A binder at this site had to cover greasy side chains while also satisfying the polar groups among them. Valine, isoleucine and phenylalanine lay alongside two histidines, several threonines and a scattering of acidic residues, and burying a polar group without a partner costs energy. The target was subunit IIA of a bacterial PTS sugar transporter, and the binder was a 94-residue miniprotein that met it mainly with two helices.

Target sequence: CEQGNEEVAFDEDDGIEEILSPIEGLQIELSEVEDEVFASGTIGNGMAIIPSKGEVVSPVNGTITTIFPTKHAIGITSDKGVEILIHVGLNTTMLDGKYYTTHMNAGDKVKKGDRIVSFDKDKIEGEGYSIVTPIILTNTNDL

Starting binder: DEEEKAKDRFFRTLIKLYEIFQKAIKGKDEEEKKDIAEDILFLMYFQLRRFVKNKEKLEELEQIVQNIKDDSLEVLYSKIEAIIKFAEALRKER

Predicted starting complex, target first:
């Protein structure tokens, strides 16, 4: 269960939000990601996962805020207001959605474990792209 | 006001993202620059959208990120600058 790097109470009655890992794989520190956008903490705190499986599931109960047009990145807002960005791969915008399949749409309600996006990790890696997947809590410093 | 503090941190985040973008495109070919710009543009959009309360302004913001795969590099740069100006205007509305 991930609580993020920073325990920020939303109000006196809010509990700690449990966040399911959205991808099976090896967890690494966000600072270890070879991409300054993510490693610097500029867009938020979090972690990264080196996927063992090409499936992204919802880490929270909430609503899909956006899915990037290139399908490699998903924004989700939990029912408690935590905003989560899942960015599948590094520099994978260049694939223009190749090897990614969406199963849901922006605006859809989700529960923990709902499948949102599938990706063909072997083919993505085969074209020379990293599948390291940053998972960022983009508004926890605001809460 | 905690929302006002969040707007300040958000604006600093956008400026830092812009700086990272400018460094990241140095020495890249046109296709690489476009992909970096597209990713940065969407990340900026994702950060900004939670602070836009007016439906018409939110639709305007969403139009900036629509069809970005068809945009020239010059248009993408203009859109990044427009988002920053939009954010600056929003910040000043405190």
């Amino acid at each position: 269960c991930e609580q993020g790097n920073e325990e920020v109470a939303f109000d006196e009655d809010d509990g700690i939000e449990e966040i399911l890992s959205p991808i099976e794989g090896l967890q690494i520190e966000l600072s270890e990601v070879e991409d300054e956008v993510f490693a610097s903490g500029t867009i938020g705190n979090g972690m990264a996962i080196i996927p063992s499986k090409g499936e992204v599931v919802s880490p929270v109960n909430g609503t899909i805020t956006t899915i990037f047009p290139t399908k490699h990145a998903i924004g989700i807002t939990s029912d408690k207001g935590v905003e989560i960005l899942i960015h599948v791969g590094l520099n994978t915008t260049m694939l223009d959605g190749k090897y990614y399949t969406t199963h849901m749409n922006a605006g859809d309600k989700v529960k923990k474990g709902d499948r949102i996006v599938s990706f063909d990790k072997d083919k993505i890696e085969g074209e020379g792209y990293s599948i390291v997947t940053p998972i960022i809590l983009t508004n926890t410093n605001d809460l | 006001d905690e929302e006002e503090k969040a707007k300040d941190r958000f604006f600093r985040t956008l400026i830092k993202l812009y700086e990272i973008f400018q460094k990241a495109i140095k020495g890249k070919d046109e296709e690489e620059k476009k992909d970096i710009a597209e990713d940065i543009l969407f990340l900026m959009y994702f950060q900004l959208r939670r602070f836009v309360k007016n439906k018409e302004k939110l639709e305007e913001l969403e139009q900036i990120v629509q069809n970005i795969k068809d945009d020239s590099l010059e248009v993408l740069y203009s859109k990044i600058e427009a988002i920053i100006k939009f954010a600056e205007a929003l910040r000043k509305e405190r």

All structures and outcomes here came from computed predictions of the interface, not from measurement. Each round made its substitutions on the running best, which at first was the starting binder.

Round 1 tried T13I/D35E/F46L. In terms of binding the target, these presumably made the binder far inferior to the running best. Binder T13 had rested on target T42, binder D35 on target M94, and binder F46 on target T65, T66, G75 and T138. The variant could not be placed reliably, so there were no new contacts to explain the loss.

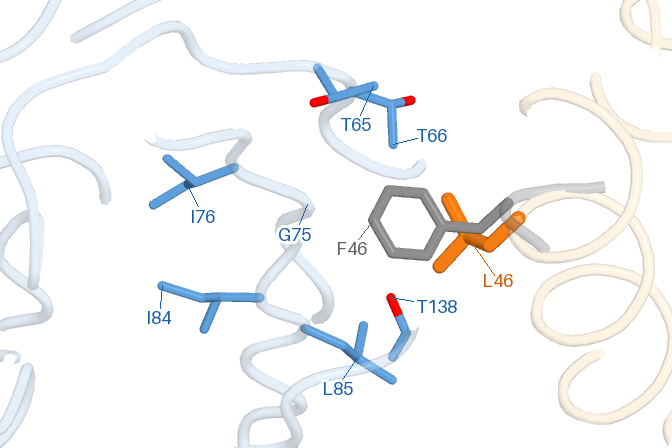
F46L beside target T65, T66, G75, L85 and T138, with the old side chain gray, the new one orange and target residues blue. Throughout, dashed lines are the polar contacts of just the one model drawn; some don't hold up in repeat predictions, and the text doesn't count them.

Round 2 tried R9I/D35E/D39N. The variant's predicted grip on the target was far looser than before, and its position was again uncertain. Binder R9 had formed a salt bridge with target D142, and binder D39 had hydrogen-bonded to target H72, H87 and T93. Both charges were removed, but D35E was also common to the two rounds, so the cause remained open.

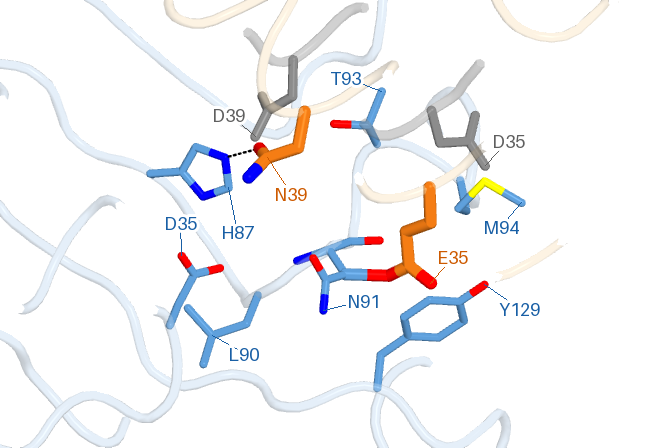
D39N and D35E near target H87, N91, T93 and M94.

Round 3 tried E38V/D39H/L43I. Computationally, this binder bound favorably compared with the running best, and replaced it. On the second helix, V38 settled against target T93, which the glutamate had only grazed. Binder I43 packed against target V37, F38 and I43, where leucine had made glancing contact. Binder H39 traded the aspartate's hydrogen bonds for one to target D35 and leaned on target F38 and H87. Closer nonpolar packing may have paid for that trade.

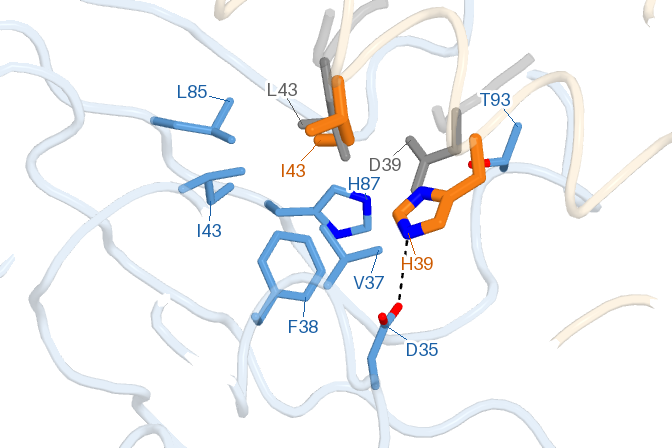
D39H and L43I among target D35, V37, F38, I43 and H87.

Round 4 tried F42V/R50K. These presumably left binding on par with the running best, and were not kept. Binder V42 still touched target F68 and reached T93 in place of P69. Binder K50 paired with target E83, giving up the arginine's links to T138, N139 and D142. Neither larger side chain seemed essential in this setting.

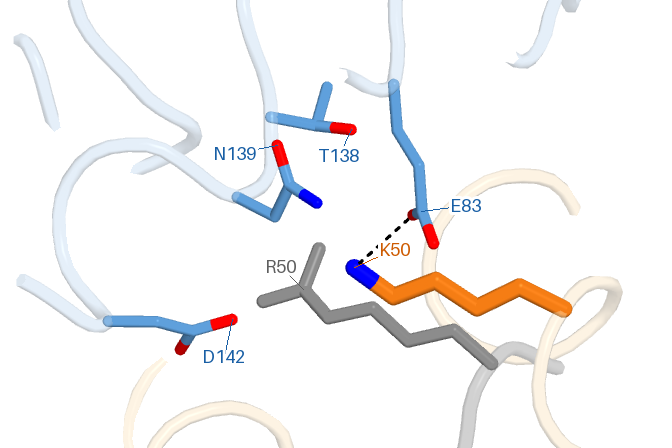
R50K near target E83, T138, N139 and D142.

Round 5 tried F10Y/A24K/H39D. The modelled grip was tighter than before, and all three were carried forward. Restoring binder D39 recovered the hydrogen bonds to target H72, H87 and T93, a natural set of donors for a carboxylate. On the first helix, K24 reached target D35 with a salt bridge and lay against V37, where alanine had held nothing. Binder Y10, like the phenylalanine, had no lasting contact. The two polar gains plausibly helped, though their shares could not be separated.

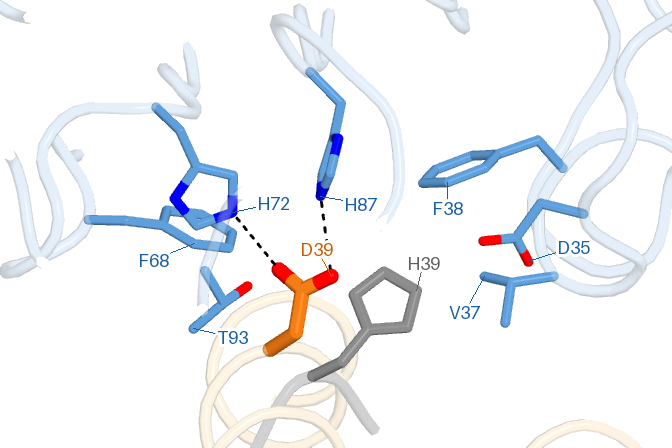
H39D among target D35, F38, H72, H87 and T93.

Round 6 tried F42R/R50N. Computationally, this binder bound very unfavorably compared with the running best, and was dropped. Binder R42 stayed on target F68 and P69, but brought a charge to a nonpolar patch. Binder N50 touched target E83 without the salt bridge, and binder I43 lost target F38. The tolerated pair in round 4 had kept position 42 nonpolar and position 50 positive, so either change of character could have mattered.

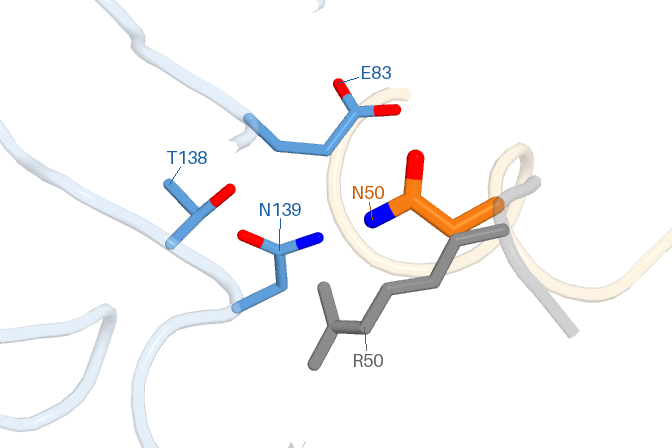
R50N near target E83, T138 and N139.

Round 7 tried Y45F/F46W/K69R. These presumably made the binder inferior to the running best at binding the target, and were discarded. Without its hydroxyl, binder residue 45 lost target T66. Binder W46 occupied much the same surface as phenylalanine, over target G75, I84, L85 and T138, while loop residue R69 preserved the salt bridge to target D96. Binder Q47 lost its hydrogen bond to the backbone of target I43. The larger ring may have displaced its neighbors, but the contacts showed no clear cause.

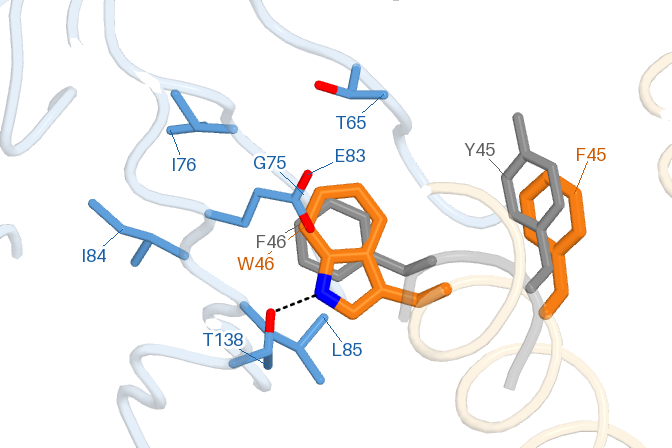
F46W and Y45F beside target T65, G75, I84, L85 and T138.

Round 8 tried Y45H/R50W. The predicted grip was no tighter or looser than before, so the running best stood. Binder H45 also let go of target T66, suggesting that this contact mattered little. Binder W50 exchanged the salt bridge for packing across target E83, N139 and D142. A positive charge was therefore dispensable here, perhaps because a broad ring could compensate.

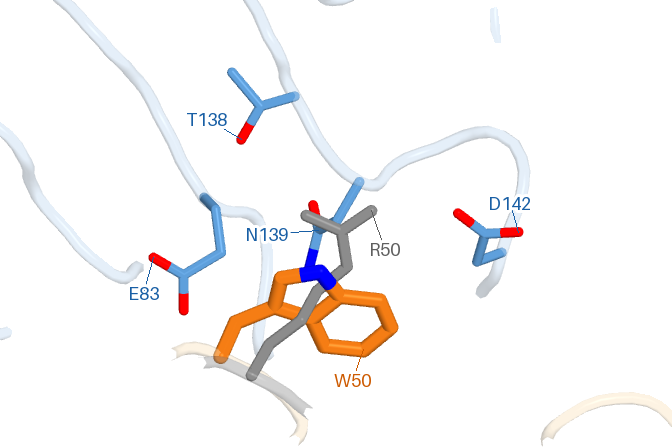
R50W against target E83, T138, N139 and D142.

Round 9 tried T13R/Q47L. Computationally, this binder bound favorably compared with the running best, and took its place. Binder R13 kept the threonine's contact with target T42 and was long enough to hydrogen-bond to the backbone of target T138. Binder L47 retained packing on T138 but surrendered the glutamine's contacts with target I43, including the hydrogen bond. Binder K24 also gained a hydrogen bond to target N91. The pair may have divided the work well, with a donor and a nonpolar side chain both meeting target T138.

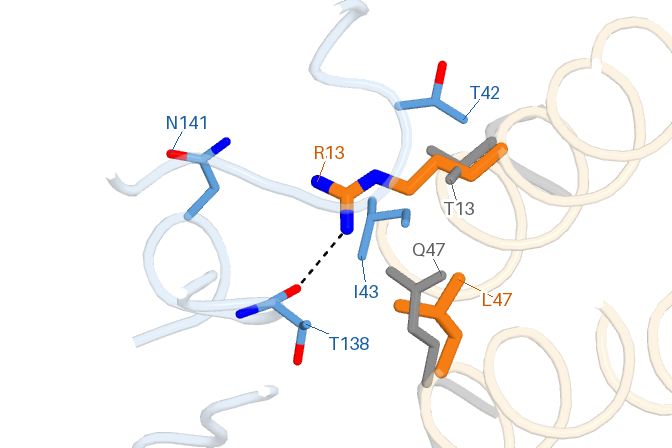
T13R and Q47L near target T42, I43, T138 and N141.

Round 10 tried K23R/D35W/F42W. In terms of binding, these presumably made the binder superior to the running best, and they were retained. Binder R23 maintained the lysine's salt bridge to target E36. Binder W35 covered target T93 and M94, as aspartate had, and extended to D96. Binder W42 added target T70, H72 and T93 to the phenylalanine's F68 and P69. Broad indole rings suit such mixed surfaces, and the wider coverage was a likely source of the gain.

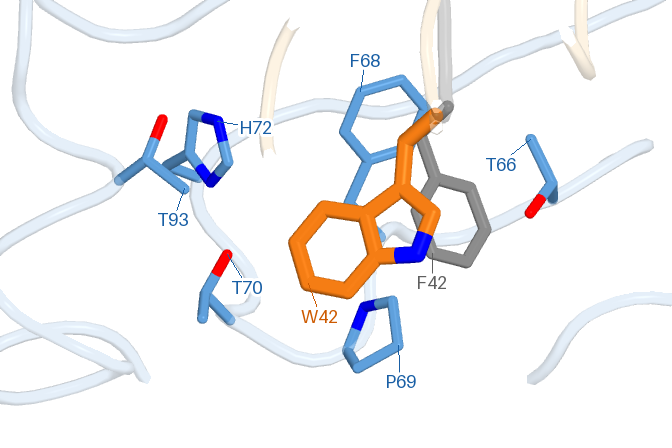
F42W against target F68, P69, T70, H72 and T93.

Round 11 tried R23K/W35G/I43L. The computed grip was looser than before, and the variant was set aside. Binder K23 only brushed target E36, G35 left target T93 and M94 almost uncovered, and L43 lost target F38. Glycine also tends to destabilize helices. The result echoed round 3 in favoring designs with isoleucine at binder position 43, although all three contacts weakened together.

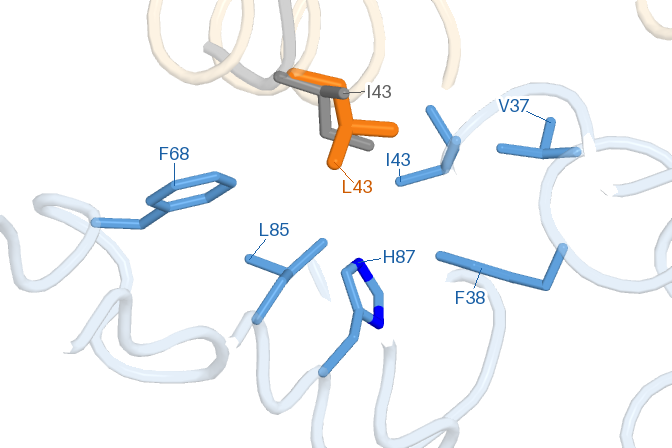
I43L among target V37, F38, I43 and F68.

Round 12 tried Y10I/I20T/F46L. Computationally, this binder bound comparably to the running best, which stayed in place. Binder Y10 had by then acquired hydrogen bonds to target D142 and the T138 backbone, and isoleucine lost both. Binder T20 preserved packing on target E36 and V37, while L46 held target T65, G75 and L85 but lost T66, I84 and T138. The contacts did not explain why these losses cost so little. Leucine at 46 was evidently tolerable here, cautioning against blaming it alone for round 1.

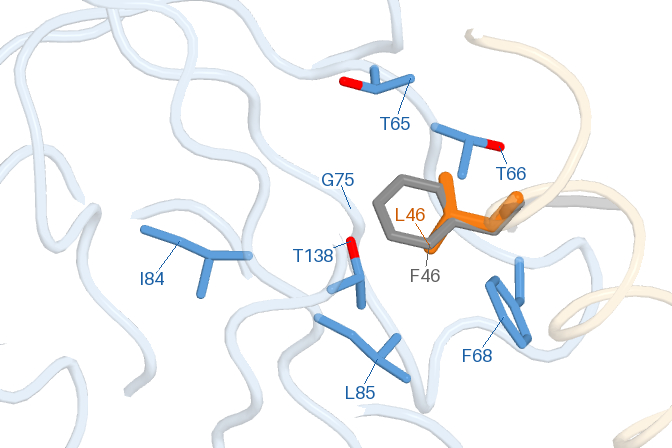
F46L beside target T65, G75, I84, L85 and T138.

Round 13 tried R12Q/K69R. These presumably left binding level with the running best, and were not adopted. Binder position 12 had no persistent target contact with either side chain. Binder R69 kept the lysine's contact with target T70 and its salt bridge to D96. Either base apparently served, making K69R an unlikely cause of the decline in round 7.

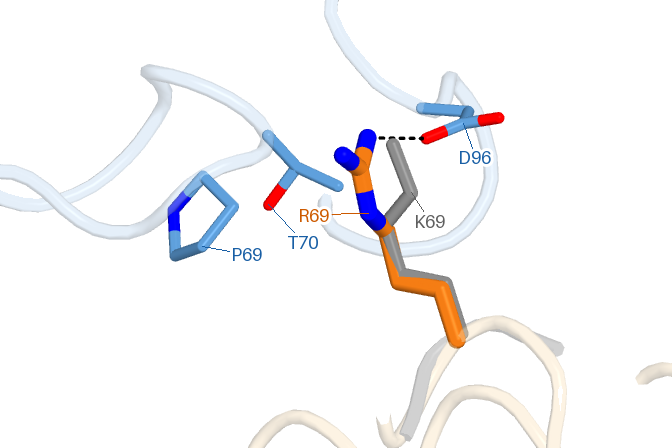
K69R near target P69, T70 and D96.

Round 14 tried R13K/E31R/R49E. The predicted grip was about as tight as before, and nothing was carried forward. Binder K13 hydrogen-bonded to the backbone of target T42 and I43 instead of T138, so the donor found other partners. The charge reversals at binder 31 and 49 loosened packing on target M94 and T65. Neither original residue had formed a salt bridge to the target, which may explain the tolerance.

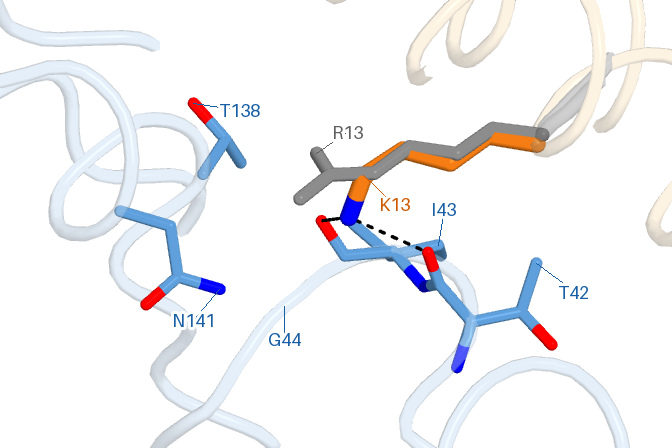
R13K near target T42, I43 and T138.

Round 15 tried R9Q/K24Q/E31W. Computationally, this binder bound much like the running best, and did not replace it. Binder Q9 lost the salt bridge to target D142. Binder Q24 reduced its salt bridge with target D35 to a hydrogen bond and let go of N91, while W31 lay on target M94 as glutamate had. These salt bridges seemed dispensable, though new packing of binder L17 on target T42 and I43 may have offset their loss.

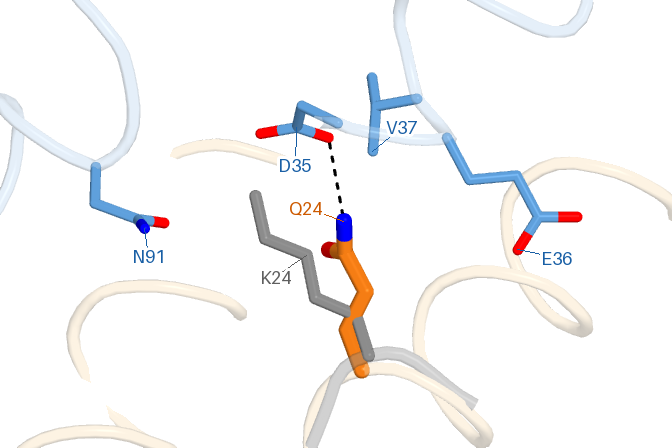
K24Q near target D35, E36, V37 and N91.

Round 16 tried W35N/K69R. These presumably left the binder on par with the running best in binding, and were not kept. Binder N35 lost target D96 but still covered T93 and M94, and R69 again paired with target D96. Tryptophan thus seemed unnecessary at binder 35, pointing toward W42 as the likelier contributor in round 10, though no variant isolated it.

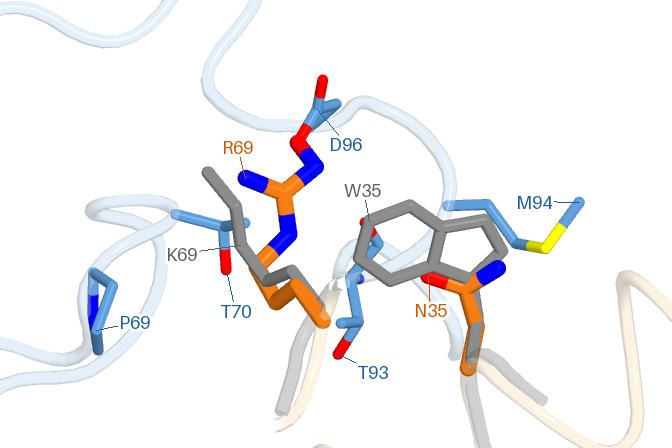
W35N and K69R near target T70, T93, M94 and D96.

The best design overall was the one from round 10, with a confidently modelled interface and far better predicted binding than the start. It carried F10Y/T13R/K23R/A24K/D35W/E38V/F42W/L43I/Q47L, with D39 restored.

Final binder: DEEEKAKDRYFRRLIKLYEIFQRKIKGKDEEEKKWIAVDILWIMYFLLRRFVKNKEKLEELEQIVQNIKDDSLEVLYSKIEAIIKFAEALRKER

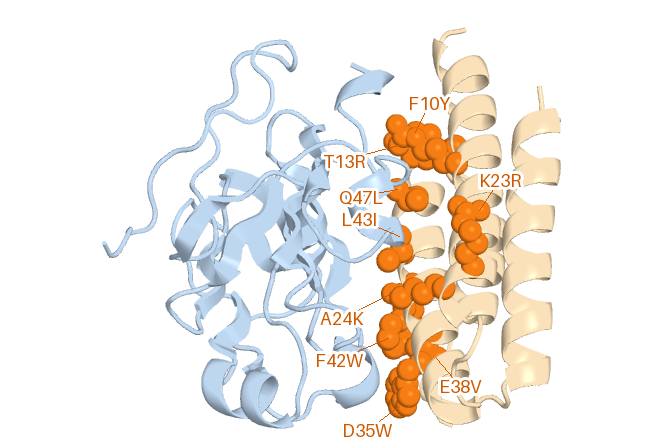
The final complex, with the target pale blue, the binder pale orange and side chains that differ from the start as orange spheres.

The predictions favored an interface centered on the binder's second helix. They favored aspartate at 39 facing target H72, H87 and T93, although histidine was workable, and isoleucine at 43 against target F38, I43 and F68. Position 42 suited a nonpolar side chain over target F68 and P69, with tryptophan covering the most. Phenylalanine or leucine served at 46 over target G75 and L85, and leucine at 47 against target T138.

Around that center, the predictions allowed more freedom: a long donor at binder 13 for the target backbone, a side chain at 35 that covered target T93 and M94, and arginine, lysine or tryptophan at 50 beside target E83. Basic residues at binder 9, 23, 24 and 69 complemented target D142, E36, D35 and D96, though those at 9 and 24 could be replaced. The binder residues to avoid, each judged only in combination, were glutamate or glycine at 35, asparagine at 39 or 50, arginine at 42 and tryptophan at 46.